Client: The target is a PIN domain-containing protein from Cyanophyceae: MIGLDTNVLVRYLTRDDEEQWRIVNDLISEATEAGETCFINNIVLCELIWVLRSRYKVSRSDLIDTLERLLRVSTFIFEDKLAVQRAVLQMKQGNADFSDYLIVELNQQQECTETVTFDAKLRGLEQIRSLS

The starting antibody Fv, numbered sequentially along each chain, is: VH: QVQLVQSGAEVKKPGSSVKVSCKASGGTLNGYVVSWVRQAPGQGLEYLGYISVTYDKARYNQKFKGRVTITADKSTSTAYMELSSLRSEDTAVYYCARSGREEGGYNAMGYWGQGTMVTVSS VL: DVVMTQSPLSLPVTLGQPASISCRSSQSLLEVLGQQLLYWFQQRPGQSPRRLIYKASNRASGVPDRFSGSGSGTDFTLKISRVEAEDVGVYYCMQSLEFPDTFGQGTKLEIK

Co-folded model of the target and the binder:
Amino acid sequence: MIGLDTNVLVRYLTRDDEEQWRIVNDLISEATEAGETCFINNIVLCELIWVLRSRYKVSRSDLIDTLERLLRVSTFIFEDKLAVQRAVLQMKQGNADFSDYLIVELNQQQECTETVTFDAKLRGLEQIRSLS
Amino acid sequence: QVQLVQSGAEVKKPGSSVKVSCKASGGTLNGYVVSWVRQAPGQGLEYLGYISVTYDKARYNQKFKGRVTITADKSTSTAYMELSSLRSEDTAVYYCARSGREEGGYNAMGYWGQGTMVTVSS
Amino acid sequence: DVVMTQSPLSLPVTLGQPASISCRSSQSLLEVLGQQLLYWFQQRPGQSPRRLIYKASNRASGVPDRFSGSGSGTDFTLKISRVEAEDVGVYYCMQSLEFPDTFGQGTKLEIK
Repeated sequence: MIGLDTNVLVRYLTRDDEEQWRIVNDLISEATEAGETCFINNIVLCELIWVLRSRYKVSRSDLIDTLERLLRVSTFIFEDKLAVQRAVLQMKQGNADFSDYLIVELNQQQECTETVTFDAKLRGLEQIRSLS
Repeated sequence: QVQLVQSGAEVKKPGSSVKVSCKASGGTLNGYVVSWVRQAPGQGLEYLGYISVTYDKARYNQKFKGRVTITADKSTSTAYMELSSLRSEDTAVYYCARSGREEGGYNAMGYWGQGTMVTVSS
Repeated sequence: DVVMTQSPLSLPVTLGQPASISCRSSQSLLEVLGQQLLYWFQQRPGQSPRRLIYKASNRASGVPDRFSGSGSGTDFTLKISRVEAEDVGVYYCMQSLEFPDTFGQGTKLEIK
């Protein structure tokens, strides 16, 4: 199992640098052929979505689609796939960022009775206490 | 603006090797991928492989099974393709093509060389 | 390897009329960000290939706007809205998702 950093995933998805894309694509293909997997942690996912949104101007609907496609890549193993799936579902129903929804899901998995936030976009969600 | 100038036509005997050069002028190969493609007379295009020039990393189509070697010289902005153990079916025009950039995006094989005719005959 | 299949292989067209070339891949060319890694090239008689379309639908620099690409997944189309004499040549689709990059057989466009 090999771990993927954010910049590797950015090159793989955007192909904005052909040389680096070829290196990454070969790495993933070789891992797949060897029966090995690529690990993506929660920090990398949050950073990736932020980069795609802020630097590549990927729309909210396309970010949701990208996350759903990433979750279906059999070679990719996620630190907490269920939390990511639930966060994506929340993105479809609300207007907060992916990372905000993922924080709430991860806190619930640690049996937090609520997540406290100043972010008004999370107001009204179960287990949220808005301070704003 | 970049132009890829390839070495001249070659006539080779079966079993020998050929090395085709591809020189960039008005631009550079560093930071780009150079691909090699061939076309037998009256036939379609066939991909041989590529080199990532900055990283000196090449990958080859398995069809050629160790007969192809792709290299680059960053200081002269020249890429090379060597094909060994030549057979008559290797008679083709060999092209180099460099990746391009357009509107902030990746573009495979954006600039092509003029082609190099390699004839393999006894 | 991904097999690319073009149709038709020979395309006689009257000057000023539209032309359409189909390309089908043996697997989806859709990557995770939603781009289609399909490319179109033109080879005029006696010349090197020239890239026309990148990522299925984006016209390369210097390509006239009468050329357009479309399609997704496994089915792609190159269209020429009004064929001109200079459009004579062979057209190739290519996939660049799975190594090795592979080309279709080519479609020879001729003026009737």

Consultant: All structures and binding effects here are computed predictions, not experimental measurements.

Client: What happens with asparagine in place of heavy-chain Ser52 and glutamate in place of light-chain Leu37?

Consultant: Computed binding goes down sharply, so the starting design remains the current lead. Heavy-chain Ser52 rests against target Glu19, while light-chain Leu37 only grazes target Arg15. The variant has no reliably modelled pose. Asparagine may crowd the space beside Glu19, but either edit could be responsible.

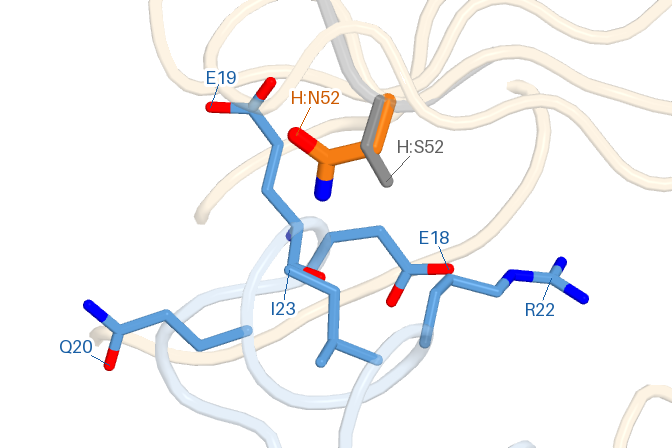
Asparagine in place of heavy-chain Ser52, overlaid on the earlier pose near target Glu19 and Ile23, with the old side chain gray, the new one orange and target residues blue. Each close-up shows one of several predicted models, with close polar atoms joined by dashes; the text goes by what most predictions agree on, which may be fewer bonds.

Client: What about arginine in place of heavy-chain Ser52, with histidine in place of heavy-chain Lys57?

Consultant: The pair is predicted to be strongly deleterious and is dropped. Lys57 lies at the fringe of target Ile23 and Asp26, and the new contacts cannot be assigned with confidence. Arginine could complement the charge of target Glu19, but it may be too bulky for the space serine occupies.

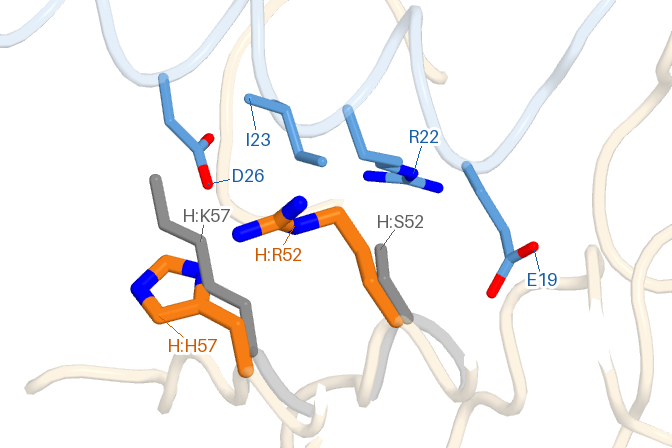
Arginine and histidine in place of heavy-chain Ser52 and Lys57, overlaid on the earlier pose near target Glu19, Ile23 and Asp26.

Client: And glutamate in place of heavy-chain Tyr106, with proline in place of heavy-chain Ala108?

Consultant: Computed binding goes up greatly, and this becomes the current lead. Tyr106 hydrogen-bonds to target Arg15 and lies against Arg15 and Glu18. Glutamate keeps the Glu18 contact and bonds to that residue's backbone, despite the nearby negative charge of target Asp17. Proline brushes the target where alanine has no steady contact, and may stiffen the loop.

Elsewhere, heavy-chain Lys57 gains a salt bridge to target Asp26, and light-chain Gln35 bonds to the backbone of target Leu13. Heavy-chain Tyr50 loses its bond to Asp26, and light-chain Val32 its packing against target Arg69. Neither edit can take sole credit.

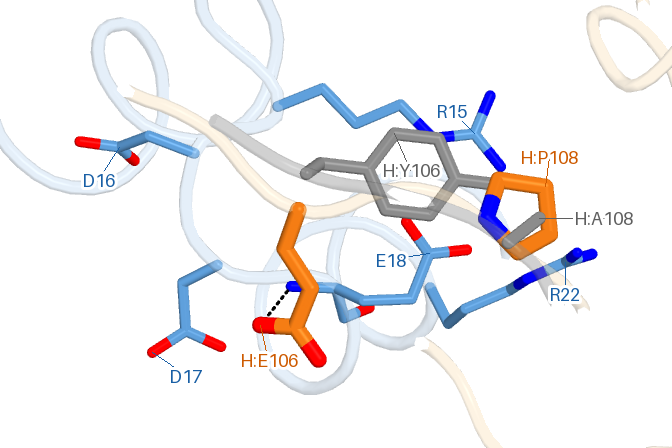
Glutamate and proline in place of heavy-chain Tyr106 and Ala108, beside target Arg15, Asp17 and Glu18.

Client: How does glutamate in place of light-chain Ser96 fare?

Consultant: It is expected to reduce affinity severely, so serine stays. Ser96 hydrogen-bonds to target Arg15 and Arg22, and no dependable pose emerges with glutamate. An acid looks attractive between two arginines, so the result suggests that fit matters more than charge here.

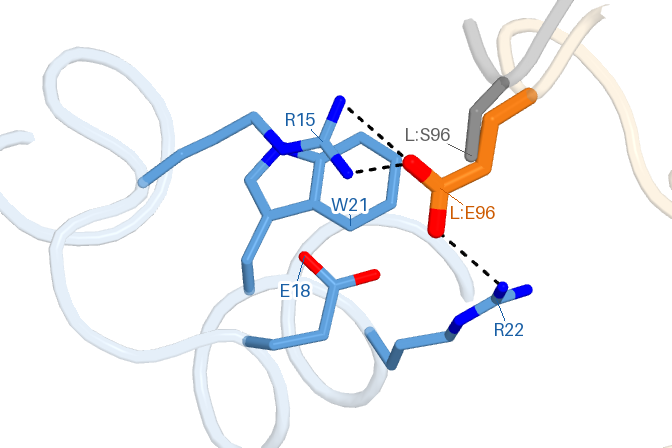
Glutamate in place of light-chain Ser96, near target Arg15, Glu18 and Arg22.

Client: What of glycine in place of heavy-chain Ser52 and serine in place of heavy-chain Thr54?

Consultant: They are predicted to be neutral, and the current lead stands. Glycine makes less contact with target Glu19, and position 54 keeps only its backbone bond to it. Heavy-chain Tyr55 adds a backbone bond to Glu19, perhaps compensating, while heavy-chain Lys57 trades its salt bridge for contact with target Ile23. Smaller residues seem tolerated here.

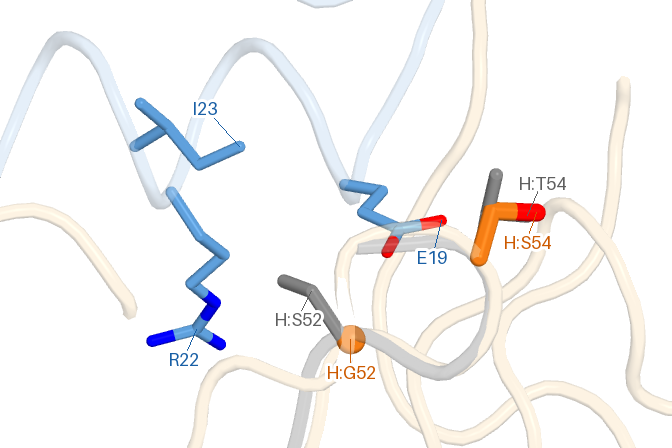
Glycine and serine in place of heavy-chain Ser52 and Thr54, beside target Glu19 and Ile23.

Client: Suppose the light chain has glutamate in place of Leu33 and tyrosine in place of Ser96?

Consultant: That is computed to be highly unfavorable and is set aside. Light-chain Leu33 nestles among target Leu13, Thr14, Leu52 and Thr66, where burying a charge would probably be costly. Tyrosine may also be too large for serine's site between the target arginines. Without a trustworthy pose, both explanations remain inferences.

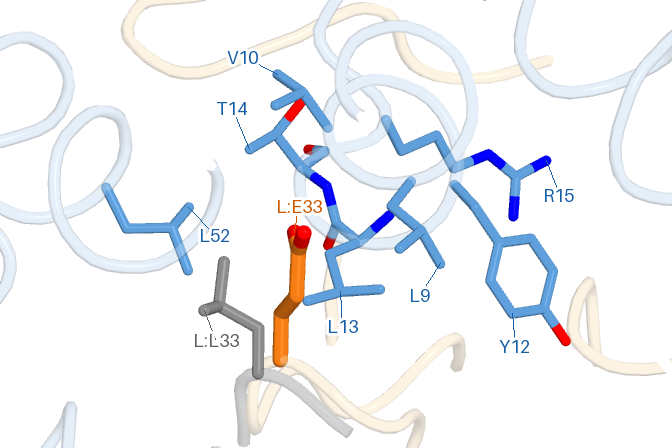
Glutamate in place of light-chain Leu33, overlaid on the earlier pose near target Leu13, Thr14 and Leu52.

Client: What about tyrosine in place of heavy-chain Gly31 and isoleucine in place of heavy-chain Glu106?

Consultant: Computed binding goes down, so neither is kept. Position 31 only skims target Glu19 with either residue. Isoleucine makes backbone bonds to target Asp16 and Glu18, but leans on Asp17 where glutamate leans on Glu18. Packing against target Gln20 and Leu70 is lost elsewhere, although other contacts form. These mixed changes give no clear cause.

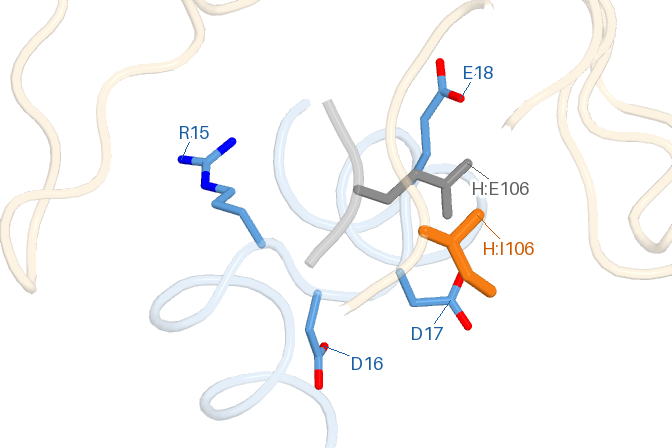
Isoleucine in place of heavy-chain Glu106, beside target Asp16, Asp17 and Glu18.

Client: And alanine in place of heavy-chain Ser52, with tyrosine in place of light-chain Glu31?

Consultant: This variant is predicted to be beneficial and becomes the current lead. Light-chain Glu31 hardly reaches the target, whereas tyrosine lies against target Trp21 and hydrogen-bonds to it and to the backbone of target Tyr12. Alanine stays small while touching both Glu19 and Ile23 on the target. Together these gains plausibly outweigh light-chain Val32 losing contacts with target Arg69 and Leu70.

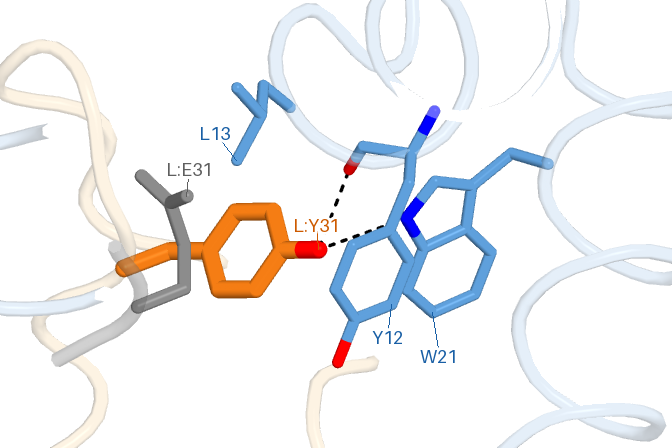
Tyrosine in place of light-chain Glu31, beside target Tyr12, Leu13 and Trp21.

Client: How about glutamine in place of light-chain Leu37 and asparagine in place of light-chain Ser96?

Consultant: The pair is predicted to be harmful and is not carried forward. Position 37 remains marginal to target Arg15. Asparagine keeps the backbone bond to Arg15 but loses serine's side-chain bonds to target Arg15 and Arg22. That fits a preference for a short hydroxyl side chain, though glutamine may contribute.

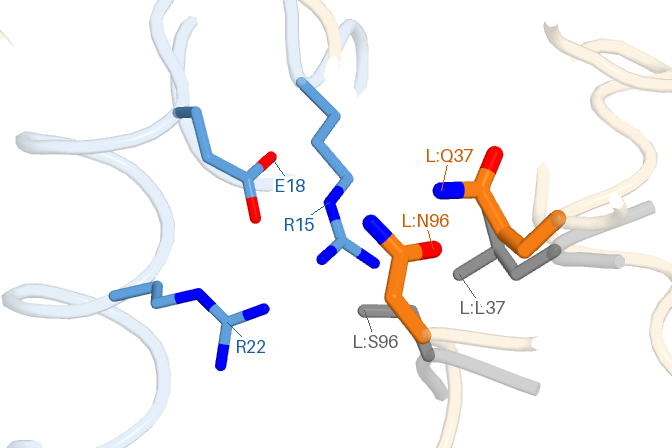
Glutamine and asparagine in place of light-chain Leu37 and Ser96, near target Arg15 and Arg22.

Client: What does serine in place of heavy-chain Thr54 do alone?

Consultant: It is predicted to be harmless but no help, so threonine stays. Both residues bond to target Glu19 through backbone and side chain, suggesting that threonine's extra methyl group adds little.

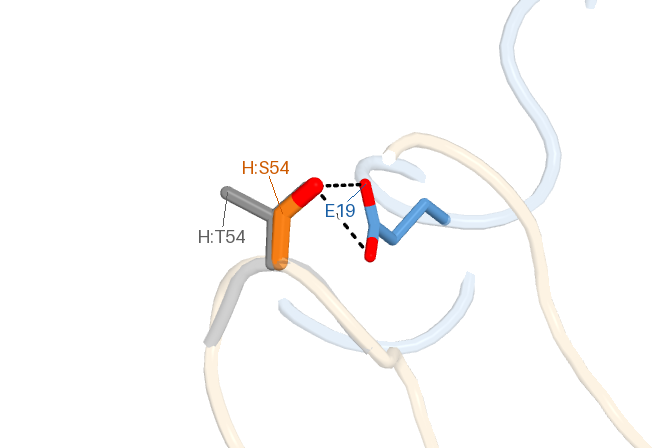
Serine in place of heavy-chain Thr54, beside target Glu19.

Client: And phenylalanine in place of light-chain Val32?

Consultant: This edit is expected to enhance affinity and joins the current lead. Valine touches target Leu13 and Arg69, and phenylalanine extends that contact to target Tyr12 and Leu70. The gain belongs to this single edit, probably because the ring covers more of a largely nonpolar patch.

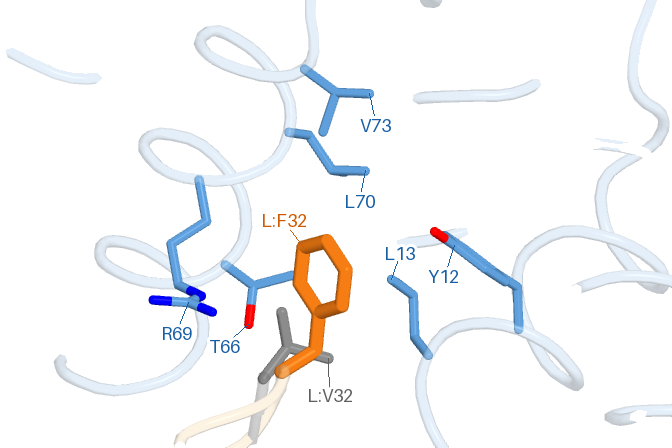
Phenylalanine in place of light-chain Val32, among target Tyr12, Leu13, Arg69 and Leu70.

Client: What follows from proline in place of light-chain Tyr31?

Consultant: Computed binding goes down, and tyrosine is retained. Proline has a backbone bond to target Arg69 but gives up tyrosine's contacts with target Trp21 and Tyr12. Bonds from heavy-chain Glu106 to target Asp16 and from light-chain Gln35 to target Leu13 also disappear. Both the missing ring and the constrained backbone could matter.

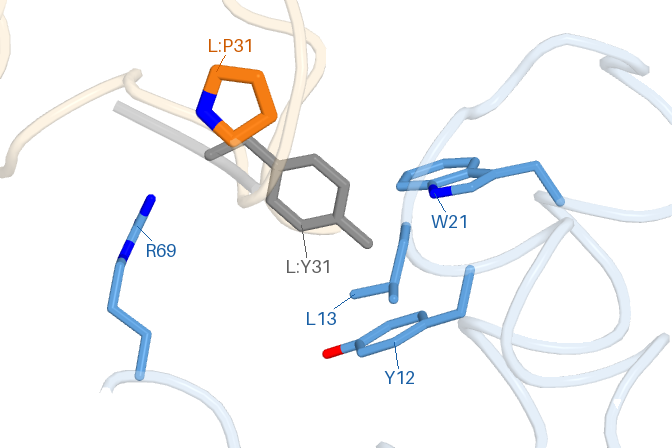
Proline in place of light-chain Tyr31, near target Tyr12, Trp21 and Arg69.

Client: What about phenylalanine in place of light-chain Tyr31, with tyrosine in place of light-chain Phe32?

Consultant: Computed binding is about unchanged, so the current lead holds. Phe31 lacks tyrosine's side-chain hydrogen bonds but fits against target Tyr12, Leu13 and Trp21, with a backbone bond to target Arg69. Tyr32 keeps phenylalanine's contacts and adds target Thr66, which light-chain Leu33 releases. The rings seem to matter more than which one carries a hydroxyl.

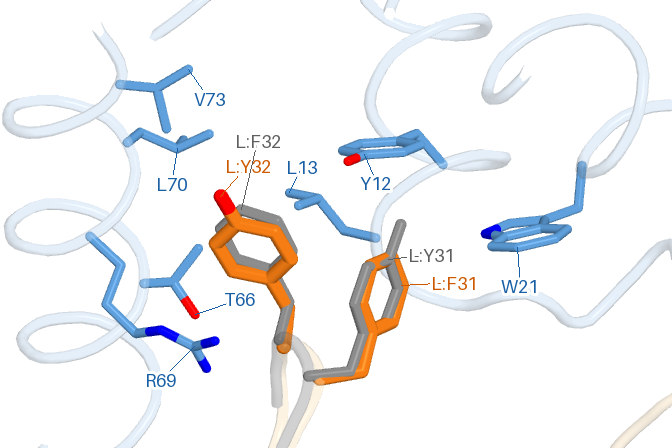
Phenylalanine and tyrosine in place of light-chain Tyr31 and Phe32, near target Tyr12, Trp21, Thr66 and Arg69.

Client: And aspartate in place of heavy-chain Lys57, with lysine in place of heavy-chain Arg59?

Consultant: The combination is predicted to be neutral and is not adopted. Aspartate still touches target Ile23, but puts a like charge beside target Asp26 where Lys57 makes a salt bridge. Lys59 preserves arginine's bridge to Asp26, which may be enough for this site.

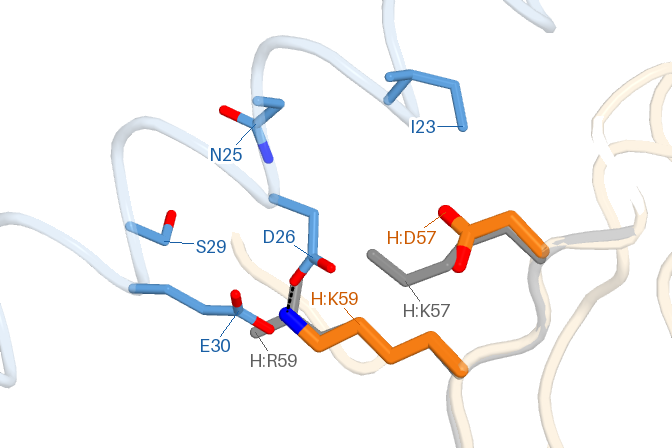
Aspartate and lysine in place of heavy-chain Lys57 and Arg59, near target Ile23 and Asp26.

Client: What happens with tyrosine in place of heavy-chain Val53 and arginine in place of heavy-chain Thr54?

Consultant: Computed binding stays about level, and the current lead is unchanged. Both positions keep their backbone bonds to target Glu19, while arginine replaces threonine's side-chain hydrogen bond with a salt bridge. The backbone probably does most of the work at these positions.

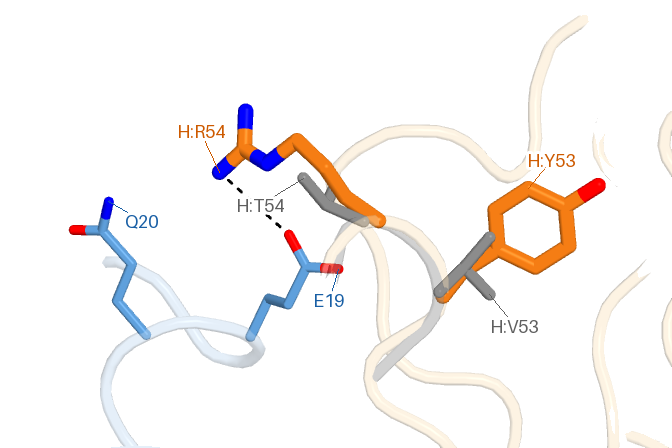
Tyrosine and arginine in place of heavy-chain Val53 and Thr54, beside target Glu19 and Gln20.

Client: Which design ranks best overall?

Consultant: The one carrying heavy-chain Ala52, Glu106 and Pro108 with light-chain Tyr31 and Phe32. Its computed binding is far above the start's, and its interface is confidently modelled. Its sequence is: VH: QVQLVQSGAEVKKPGSSVKVSCKASGGTLNGYVVSWVRQAPGQGLEYLGYIAVTYDKARYNQKFKGRVTITADKSTSTAYMELSSLRSEDTAVYYCARSGREEGGENPMGYWGQGTMVTVSS VL: DVVMTQSPLSLPVTLGQPASISCRSSQSLLYFLGQQLLYWFQQRPGQSPRRLIYKASNRASGVPDRFSGSGSGTDFTLKISRVEAEDVGVYYCMQSLEFPDTFGQGTKLEIK

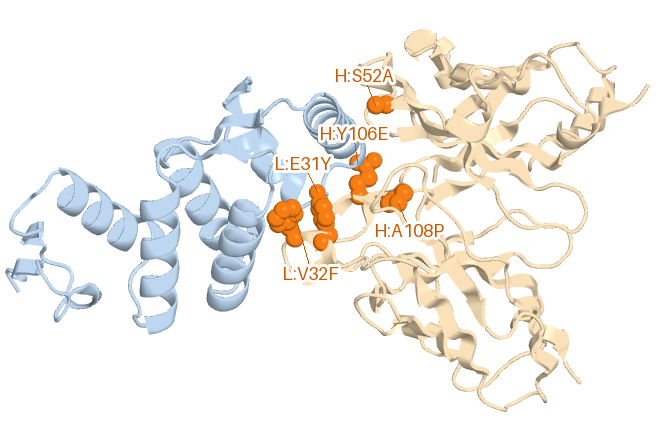
The whole final complex, with the target pale blue, the binder pale orange and side chains that differ from the start as orange spheres.

Client: So what does this target want from a binder?

Consultant: On the light chain, the predictions favor aromatic rings at 31 and 32, covering target Tyr12, Leu13, Trp21 and Leu70, with nonpolar Leu33 alongside. They favor serine at light-chain 96 for target Arg15 and Arg22. Light-chain Asp101 also forms a salt bridge with Arg22, though no variant tests it.

On the heavy chain, they favor a small residue at 52 and backbone bonds from 53 and 54 to target Glu19, with some freedom in those two side chains. Heavy-chain Glu106 and Pro108 are favored as a pair beside target Glu18, and either arginine or lysine at heavy-chain 59 can partner target Asp26.

The predictions argue most directly against glutamate at light-chain 96 and proline at light-chain 31. Paired edits also caution against other large residues at light-chain 96, bulk at heavy-chain 52 and an acid at light-chain 33. Overall, they favor close fit and aromatic coverage over simply adding opposite charges.